# Fitting an antibody around a glycine tail

How does an antibody hold a stretch of protein that has almost no side chains? The sulfur carrier subunit of molybdopterin synthase ends in two glycines, which offer little besides flexible backbone. Nearby lie aromatic rings and charged side chains, so a binder faces greasy and polar surfaces within one site.

Here an antibody Fv is mutated in a series of trials, each compared with the best design so far. Nothing was measured in a laboratory: structures and binding outcomes alike are computed predictions.

Target sequence: MPKVTVRYWAAAKAAAGVAEEPYDADTLADALAAVRARHPGELTRVLQRCSFLVDGDPVGTRAHETVRLAEGGTVEVLPPFAGG

Starting antibody: VH: QVQLVESGGGVVRPGRSLRLSCAASGFTVNDYFMNWVRQAPGKGLEWVAYIEDGTDLTYYRDSVKGRFTISRDDSKNTLYLQMNSLRTEDTAVYYCARVAPGDDPGIMINLGRDVWGLGTTVTVSS VL: DIVMTQSPLSLSVTPGEPASISCRSSQSLQVGKLFTALDWYLQKPGHSPQLLIYLASNRFSGVPDRFSGSGSGTEYTLKISRVEAEDVGVYYCMQFGELSPTFGQGTKLEIK

Folding the sequences together gives this model.
Amino acid sequence: MPKVTVRYWAAAKAAAGVAEEPYDADTLADALAAVRARHPGELTRVLQRCSFLVDGDPVGTRAHETVRLAEGGTVEVLPPFAGG
Amino acid sequence: QVQLVESGGGVVRPGRSLRLSCAASGFTVNDYFMNWVRQAPGKGLEWVAYIEDGTDLTYYRDSVKGRFTISRDDSKNTLYLQMNSLRTEDTAVYYCARVAPGDDPGIMINLGRDVWGLGTTVTVSS
Amino acid sequence: DIVMTQSPLSLSVTPGEPASISCRSSQSLQVGKLFTALDWYLQKPGHSPQLLIYLASNRFSGVPDRFSGSGSGTEYTLKISRVEAEDVGVYYCMQFGELSPTFGQGTKLEIK
């Protein structure tokens, strides 16, 4: 399984308690399932409304199980920003 | 038309409580991020709190955390700010504001505070 | 919190002349190279604030095209190509790149 870095922004960073952390996952869906398992409280609630970047590219409306992760890649977790 | 009207301001002594209301018309409060922003006399704007659309997720500036509670009542289409243990530095005009949602389905970036109320004045003095 | 510093704090402009307002942030407002977390607001005398520019450079609906926003990283500018009497008021930049939004101190624009 690829090792990836999950990076959290704004409300997601506050809920995670850290700016980033590593995961082993083949797809975005698997990575996010692992994030929810590690953080079952507030971050899991925040994730329901997040957008994601994989290696800097927006995931958009693609099904998360179809989004493959690369070794040494990144997942950025972007909650809805309240400013705008 | 779209409108926000704040009420509940007044003059109170330190340590007391007030509840501000923000009645919305022309849109459903629960569909939008909603904010309280304040402005002390002769000073600039200061964000106080917001509540996410459709959820109970709430966020506060550090100086009011634990004292203020933002909430909404969907049956009355009204946003609230419960202000406890008031301090003189809480003296301000309090605005409620709606956040315009983005229209990009792949990225949830809100556009900014597009509708504001006229404000309600809170004065905390002995 | 990200500190927002505006300059000048006060500006007096002859009608029809340009105006420029700067905003500096204590850290980059670039979010994942996807967008810039900065808005501009105008508060006219006796009124509540109104949104002018979102995401550093986008004019909000109904805002005249004489208003433009630019900048990146930690430095941002609002320009008015030709100031009109209705532009009088206090201009605020606001960042939302962290959990807590913060405003600049405001720039008061007056007509000479």

Numbering is sequential along each chain, and antibody residues are marked heavy or light. In the starting model, the third loops of both chains meet the target's tail, F81 to G84. Heavy E52 and D53 form salt bridges with target R49, while the first light loop rests against target W9, L53 and F81.

## Trial 1

With heavy M108Y and light D39T in place, the antibody is predicted to bind about as well as before. Heavy Y108 still lies against target P80, but trades a hydrogen bond with target S51 for a backbone pairing with F81. Light T39 touches target G84, as the aspartate did. The changes may simply balance, and the starting design stays.

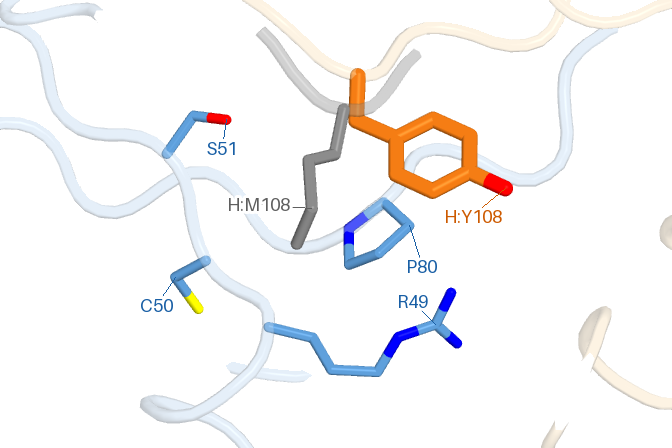
Heavy M108Y near target R49, S51 and P80, with the old side chain gray, the new one orange and target residues blue. Throughout, dashed lines are the polar contacts of just the one model drawn; the text counts only contacts that most of the models share.

## Trial 2

For heavy Y59M and G112T, the computed verdict is weaker binding. Heavy Y59 had rested on target A11, and heavy G112 had grazed target G83 and G84. The variant cannot be placed reliably, so crowding of the tail by threonine is only a guess. Both mutations are dropped.

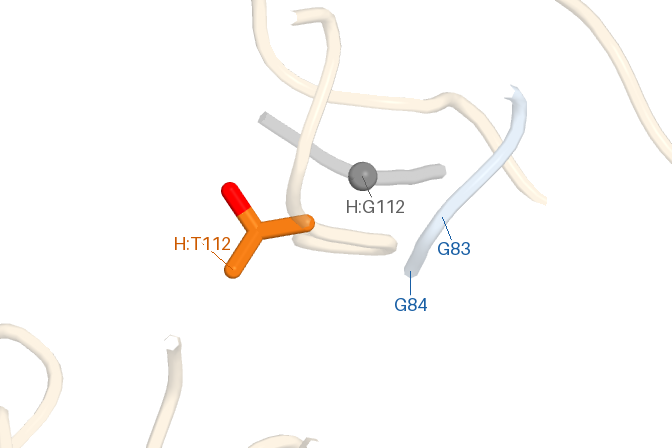
Heavy G112T beside target G83 and G84.

## Trial 3

When you introduce heavy D53Y and G106L, predicted affinity holds. Heavy Y53 gives up the salt bridge to target R49, while heavy L106 settles against target P58 and G60, a loop the glycine only brushed. Added packing may offset the lost charge pair. Neither mutation is kept.

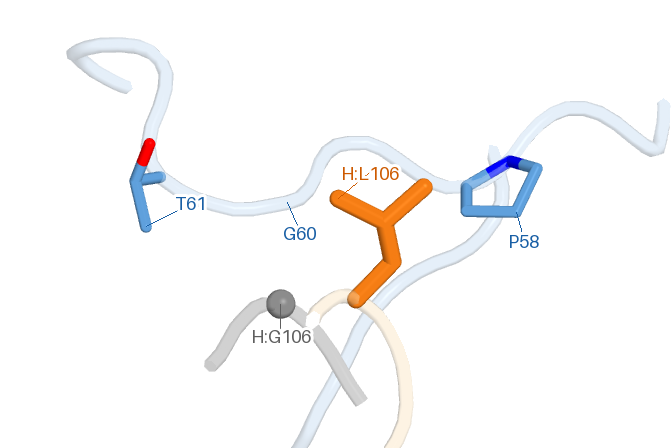
Heavy G106L with target P58, G60 and T61.

## Trial 4

With heavy G112E and light F96M, the antibody is expected to bind far worse, and both are discarded. Light F96 had covered target F81, G83 and G84, with heavy G112 close to the same glycines. No dependable pose emerges. Losing the ring could be responsible, as could forcing a larger, charged side chain beside the tail.

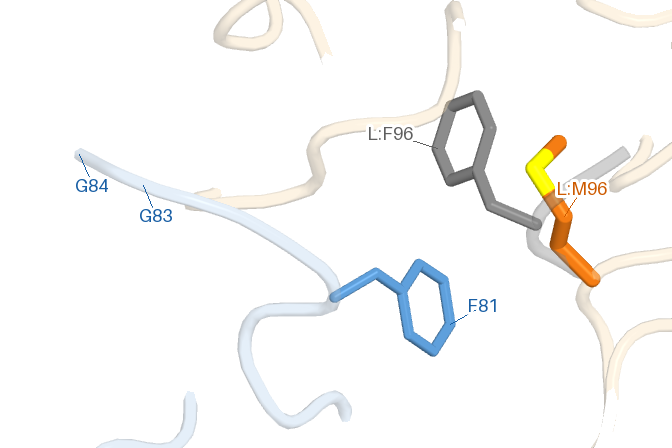
Light F96M with target F81, G83 and G84.

## Trial 5

The pair heavy G106A and light L55I comes out neutral for predicted binding. Heavy A106, like the glycine, only skims the target near S51 and G60, and light position 55 makes no lasting contact in either form. With so little altered at the interface, the starting design remains.

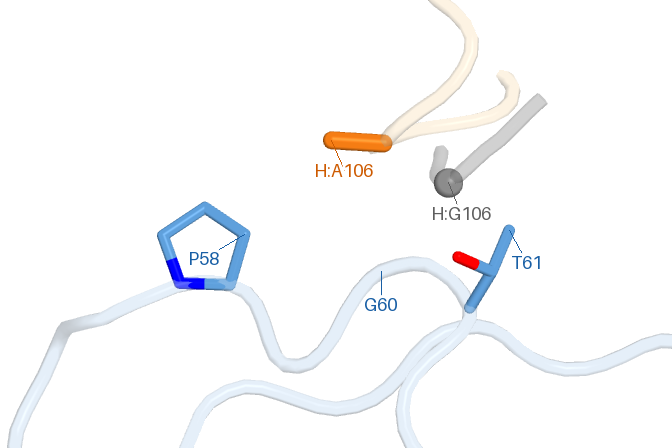
Heavy G106A near target P58, G60 and T61.

## Trial 6

Put in heavy I107V, heavy L111F and light F96N, and predicted affinity falls sharply. Previously, heavy I107 met target P58, heavy L111 skirted the terminal glycines, and light F96 lay along the tail. Removing that ring is again a suspect, but with three mutations and no trustworthy pose the cause stays open. None is retained.

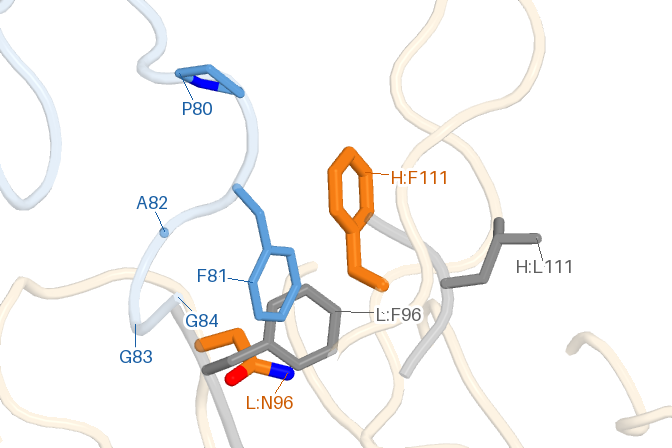
Light F96N and heavy L111F around target P80 to G84.

## Trial 7

Carrying heavy D56Q and L57D, the antibody is modelled to bind much the same. Neither position holds the target steadily before or after, which may explain why moving a negative charge along by one residue matters little. Heavy M108 loses its hydrogen bond to target S51. The pair is set aside.

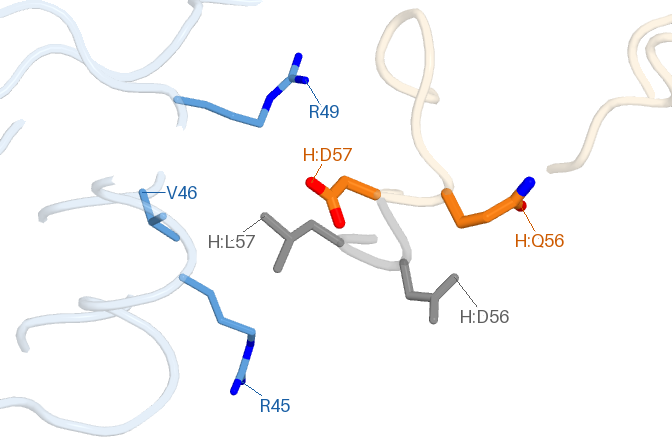
Heavy D56Q and L57D near target R45, V46 and R49.

## Trial 8

For heavy E52D, heavy G106D and light G32L, the prediction is far stronger binding. This becomes the best design so far.

Light G32 had scarcely reached the target's sheet. Leucine now sits against target W9, E76 and L78, plausibly burying nonpolar surface that glycine left uncovered. Heavy D106 turns a glancing contact into a backbone hydrogen bond with target S51 and packing against P58 and G60. Heavy D52, though shorter than glutamate, keeps the salt bridge to target R49. The gain belongs to all three as a set.

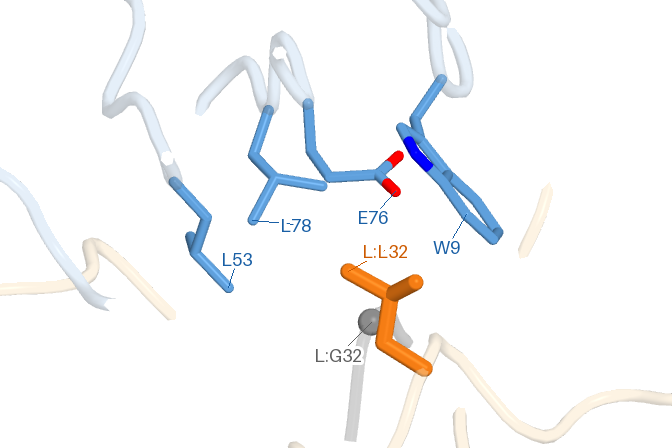
Light G32L with target W9, L53, E76 and L78.

## Trial 9

When you add heavy Y59M and R113I, predicted affinity falls. Heavy M59 loses the tyrosine's contact with target A11. Heavy R113 had been hydrogen bonding to the backbone of target G83, something an isoleucine side chain cannot do. The salt bridge from heavy D52 to target R49 also disappears. Any of these losses could contribute, and the trial 8 design stands.

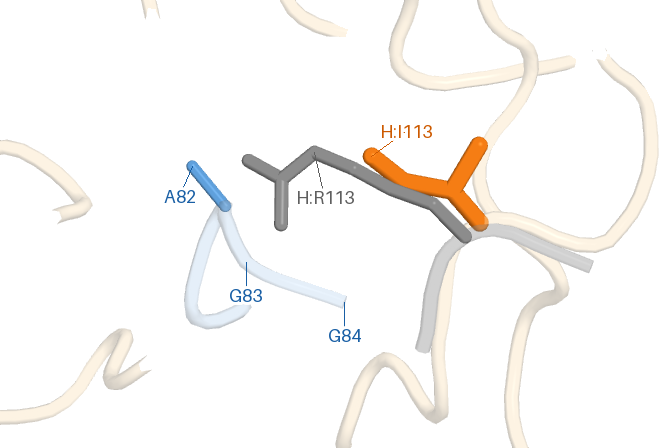
Heavy R113I beside target A82, G83 and G84.

## Trial 10

With heavy N110T and light L32W in place, binding is predicted to weaken, so neither stays. Heavy T110 preserves hydrogen bonding to the backbone of target F81. Light W32, however, leaves target W9 and L78 for L53 and G56, while keeping E76. The large ring may be unable to sit where leucine does.

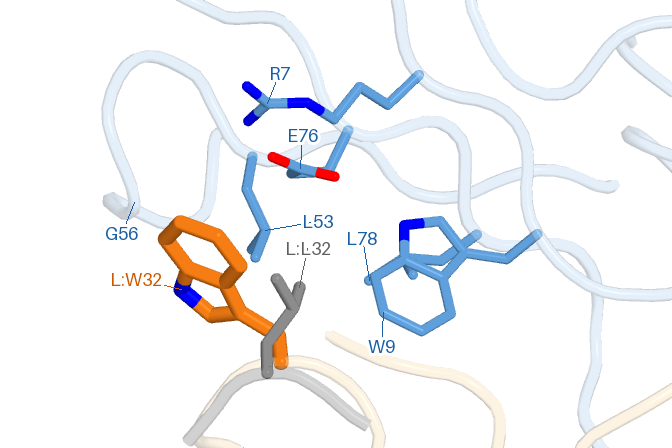
Light L32W among target W9, L53, G56, E76 and L78.

## Trial 11

Light L32H and F96T together are computed to destabilize binding and are dropped. Light H32 still meets target W9 and adds a hydrogen bond to E76, although it loses L78. Light T96 keeps only a faint touch on target F81, where phenylalanine also covered G83 and G84. The new polar contact apparently cannot repay the lost packing.

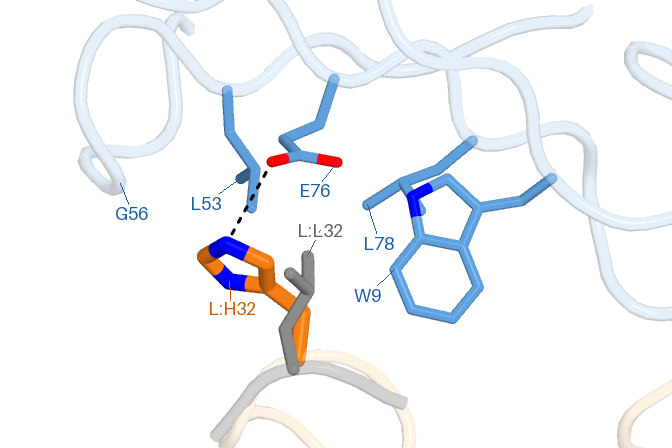
Light L32H among target W9, L53, E76 and L78.

## Trial 12

When you introduce heavy D53E and light Q30D, predicted affinity rises, and both join the best design so far. Heavy E53 keeps the salt bridge to target R49 but loses a backbone hydrogen bond to it. Light position 30 has no stable contact either way. These contacts do not explain the gain, though glutamate's longer reach or longer-range charge effects might.

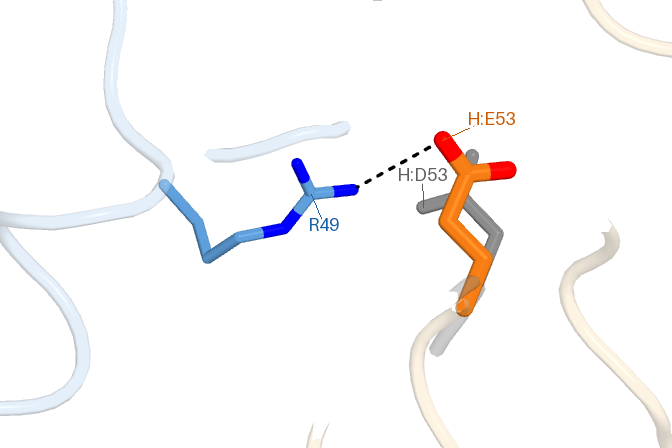
Heavy D53E beside target R49.

## Trial 13

With heavy F33L, D52L and V99E, the antibody is expected to bind less well. Heavy L33 keeps target A82 but loses P80, and heavy L52 cannot form the salt bridge to target R49. Heavy E99 gains a hydrogen bond to the backbone of target G83, where valine had just grazed A82. Light E98 also loses its salt bridge to target K13. The losses seem to dominate, and the trial 12 design stays.

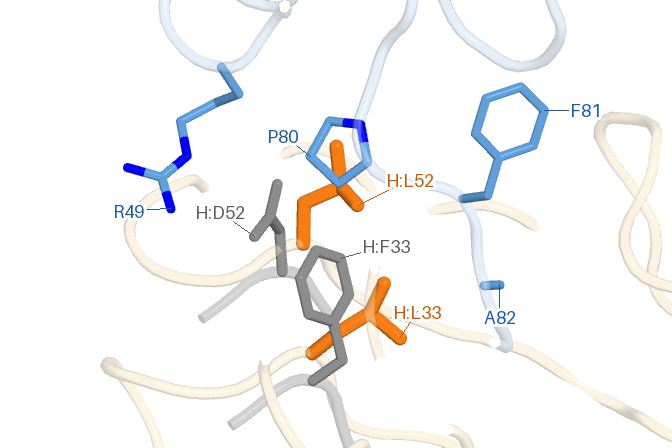
Heavy F33L and D52L with target R49, P80, F81 and A82.

## Trial 14

For heavy Y59N and V99Y, the computed verdict is much weaker binding. Heavy N59 lets go of target A11, while heavy Y99 presses against target A82, G83 and G84, far more than valine touched. Extra contact need not help: the ring may crowd the tail, or the missing heavy Y59 may outweigh it. Both are rejected.

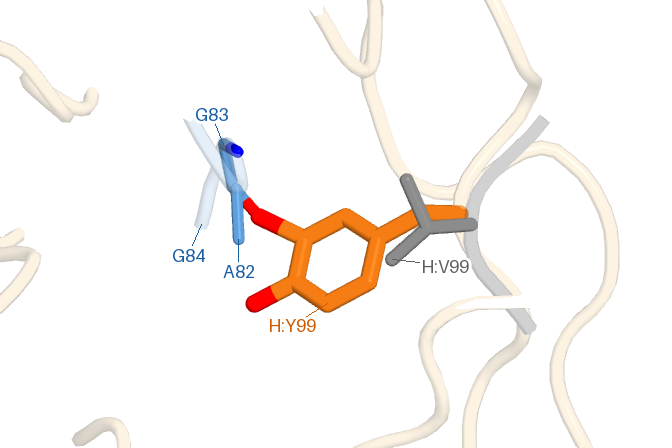
Heavy V99Y beside target A82, G83 and G84.

## Trial 15

Put in heavy Y50D, heavy D52W and light L99V, and predicted affinity stays level. Heavy D50 loses a marginal contact with target A82. Heavy W52 gives up the salt bridge but spreads across target A11, V46, R49 and P80, and light V99 meets target A14 as well as A11. Broad packing may substitute for a charge pair here, which the leucine in trial 13 did not supply. The set is not carried forward.

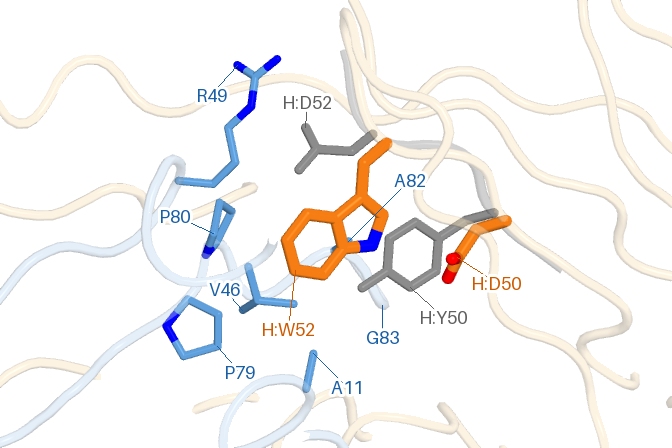
Heavy D52W and Y50D with target A11, V46, R49, P80 and A82.

## Trial 16

With light F96Y and P101N in place, modelled binding is about the same, and neither is adopted. Light Y96 stays on target G83 while shifting from F81 to A82. Light N101 only brushes target G83, which the proline had rested against. Unlike the earlier replacements of light F96, tyrosine preserves an aromatic ring, which may be why it is tolerated.

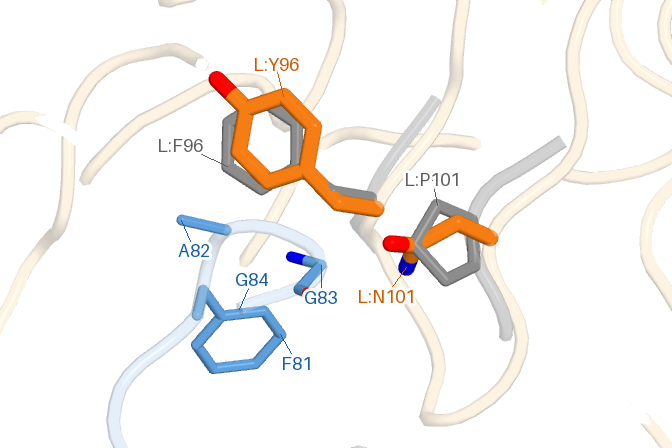
Light F96Y and P101N along target F81 to G84.

## Trial 17

Heavy I107H, light F35W and light S100L are predicted to weaken binding greatly, and all are discarded. Heavy H107 loses the isoleucine's contact with target S51, and its neighbors heavy D106 and M108 release target P58 and R49, respectively. Light W35 still meets target F81, and light position 100 has no steady contact in either form. A disturbed third heavy loop is a plausible cause, though no mutation is isolated.

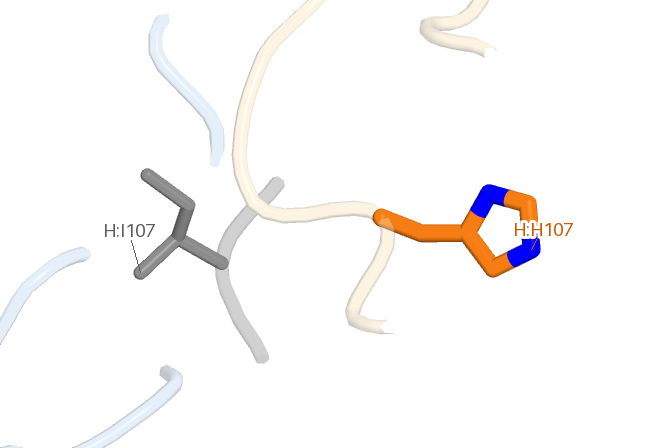
Heavy I107H, with the old binder laid onto the new pose and no target residue close enough to draw.

## The resulting design

The overall best is the trial 12 design, carrying heavy E52D, D53E and G106D with light Q30D and G32L. It is predicted to bind far better than the start, and its interface is modelled with confidence.

Final antibody: VH: QVQLVESGGGVVRPGRSLRLSCAASGFTVNDYFMNWVRQAPGKGLEWVAYIDEGTDLTYYRDSVKGRFTISRDDSKNTLYLQMNSLRTEDTAVYYCARVAPGDDPDIMINLGRDVWGLGTTVTVSS VL: DIVMTQSPLSLSVTPGEPASISCRSSQSLDVLKLFTALDWYLQKPGHSPQLLIYLASNRFSGVPDRFSGSGSGTEYTLKISRVEAEDVGVYYCMQFGELSPTFGQGTKLEIK

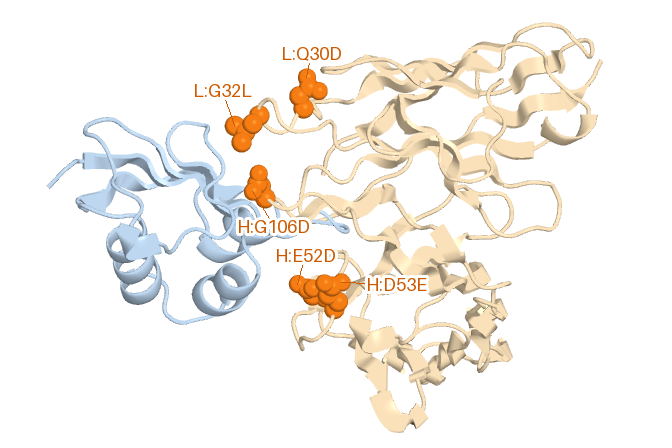
The final complex, with the target pale blue, the binder pale orange and side chains that differ from the start as orange spheres.

## What this target wants

At the tail, the predictions favor flat rings and backbone hydrogen bonds. Light position 96 suits phenylalanine or tyrosine, light F35 and heavy F33 add aromatic contacts, and heavy M108 and N110 pair with the backbone of target F81. Heavy G112 and V99 seem best left small, since every variant enlarging either fares worse.

On the sheet around target W9, the predictions favor leucine at light position 32 over glycine, histidine or tryptophan. At target R49, they favor the acidic pair heavy D52 and E53, although variants that trade one acid for added packing can break even. Heavy D106 and I107 hold the region around target S51, light E98 pairs with target K13, and heavy Y59 and light L99 cover target A11.

The predictions argue against removing the rings at light 96 or heavy 59, adding bulk close to the terminal glycines, or loosening the third heavy loop. Because every trial combines mutations, each of these preferences is an inference from the series as a whole.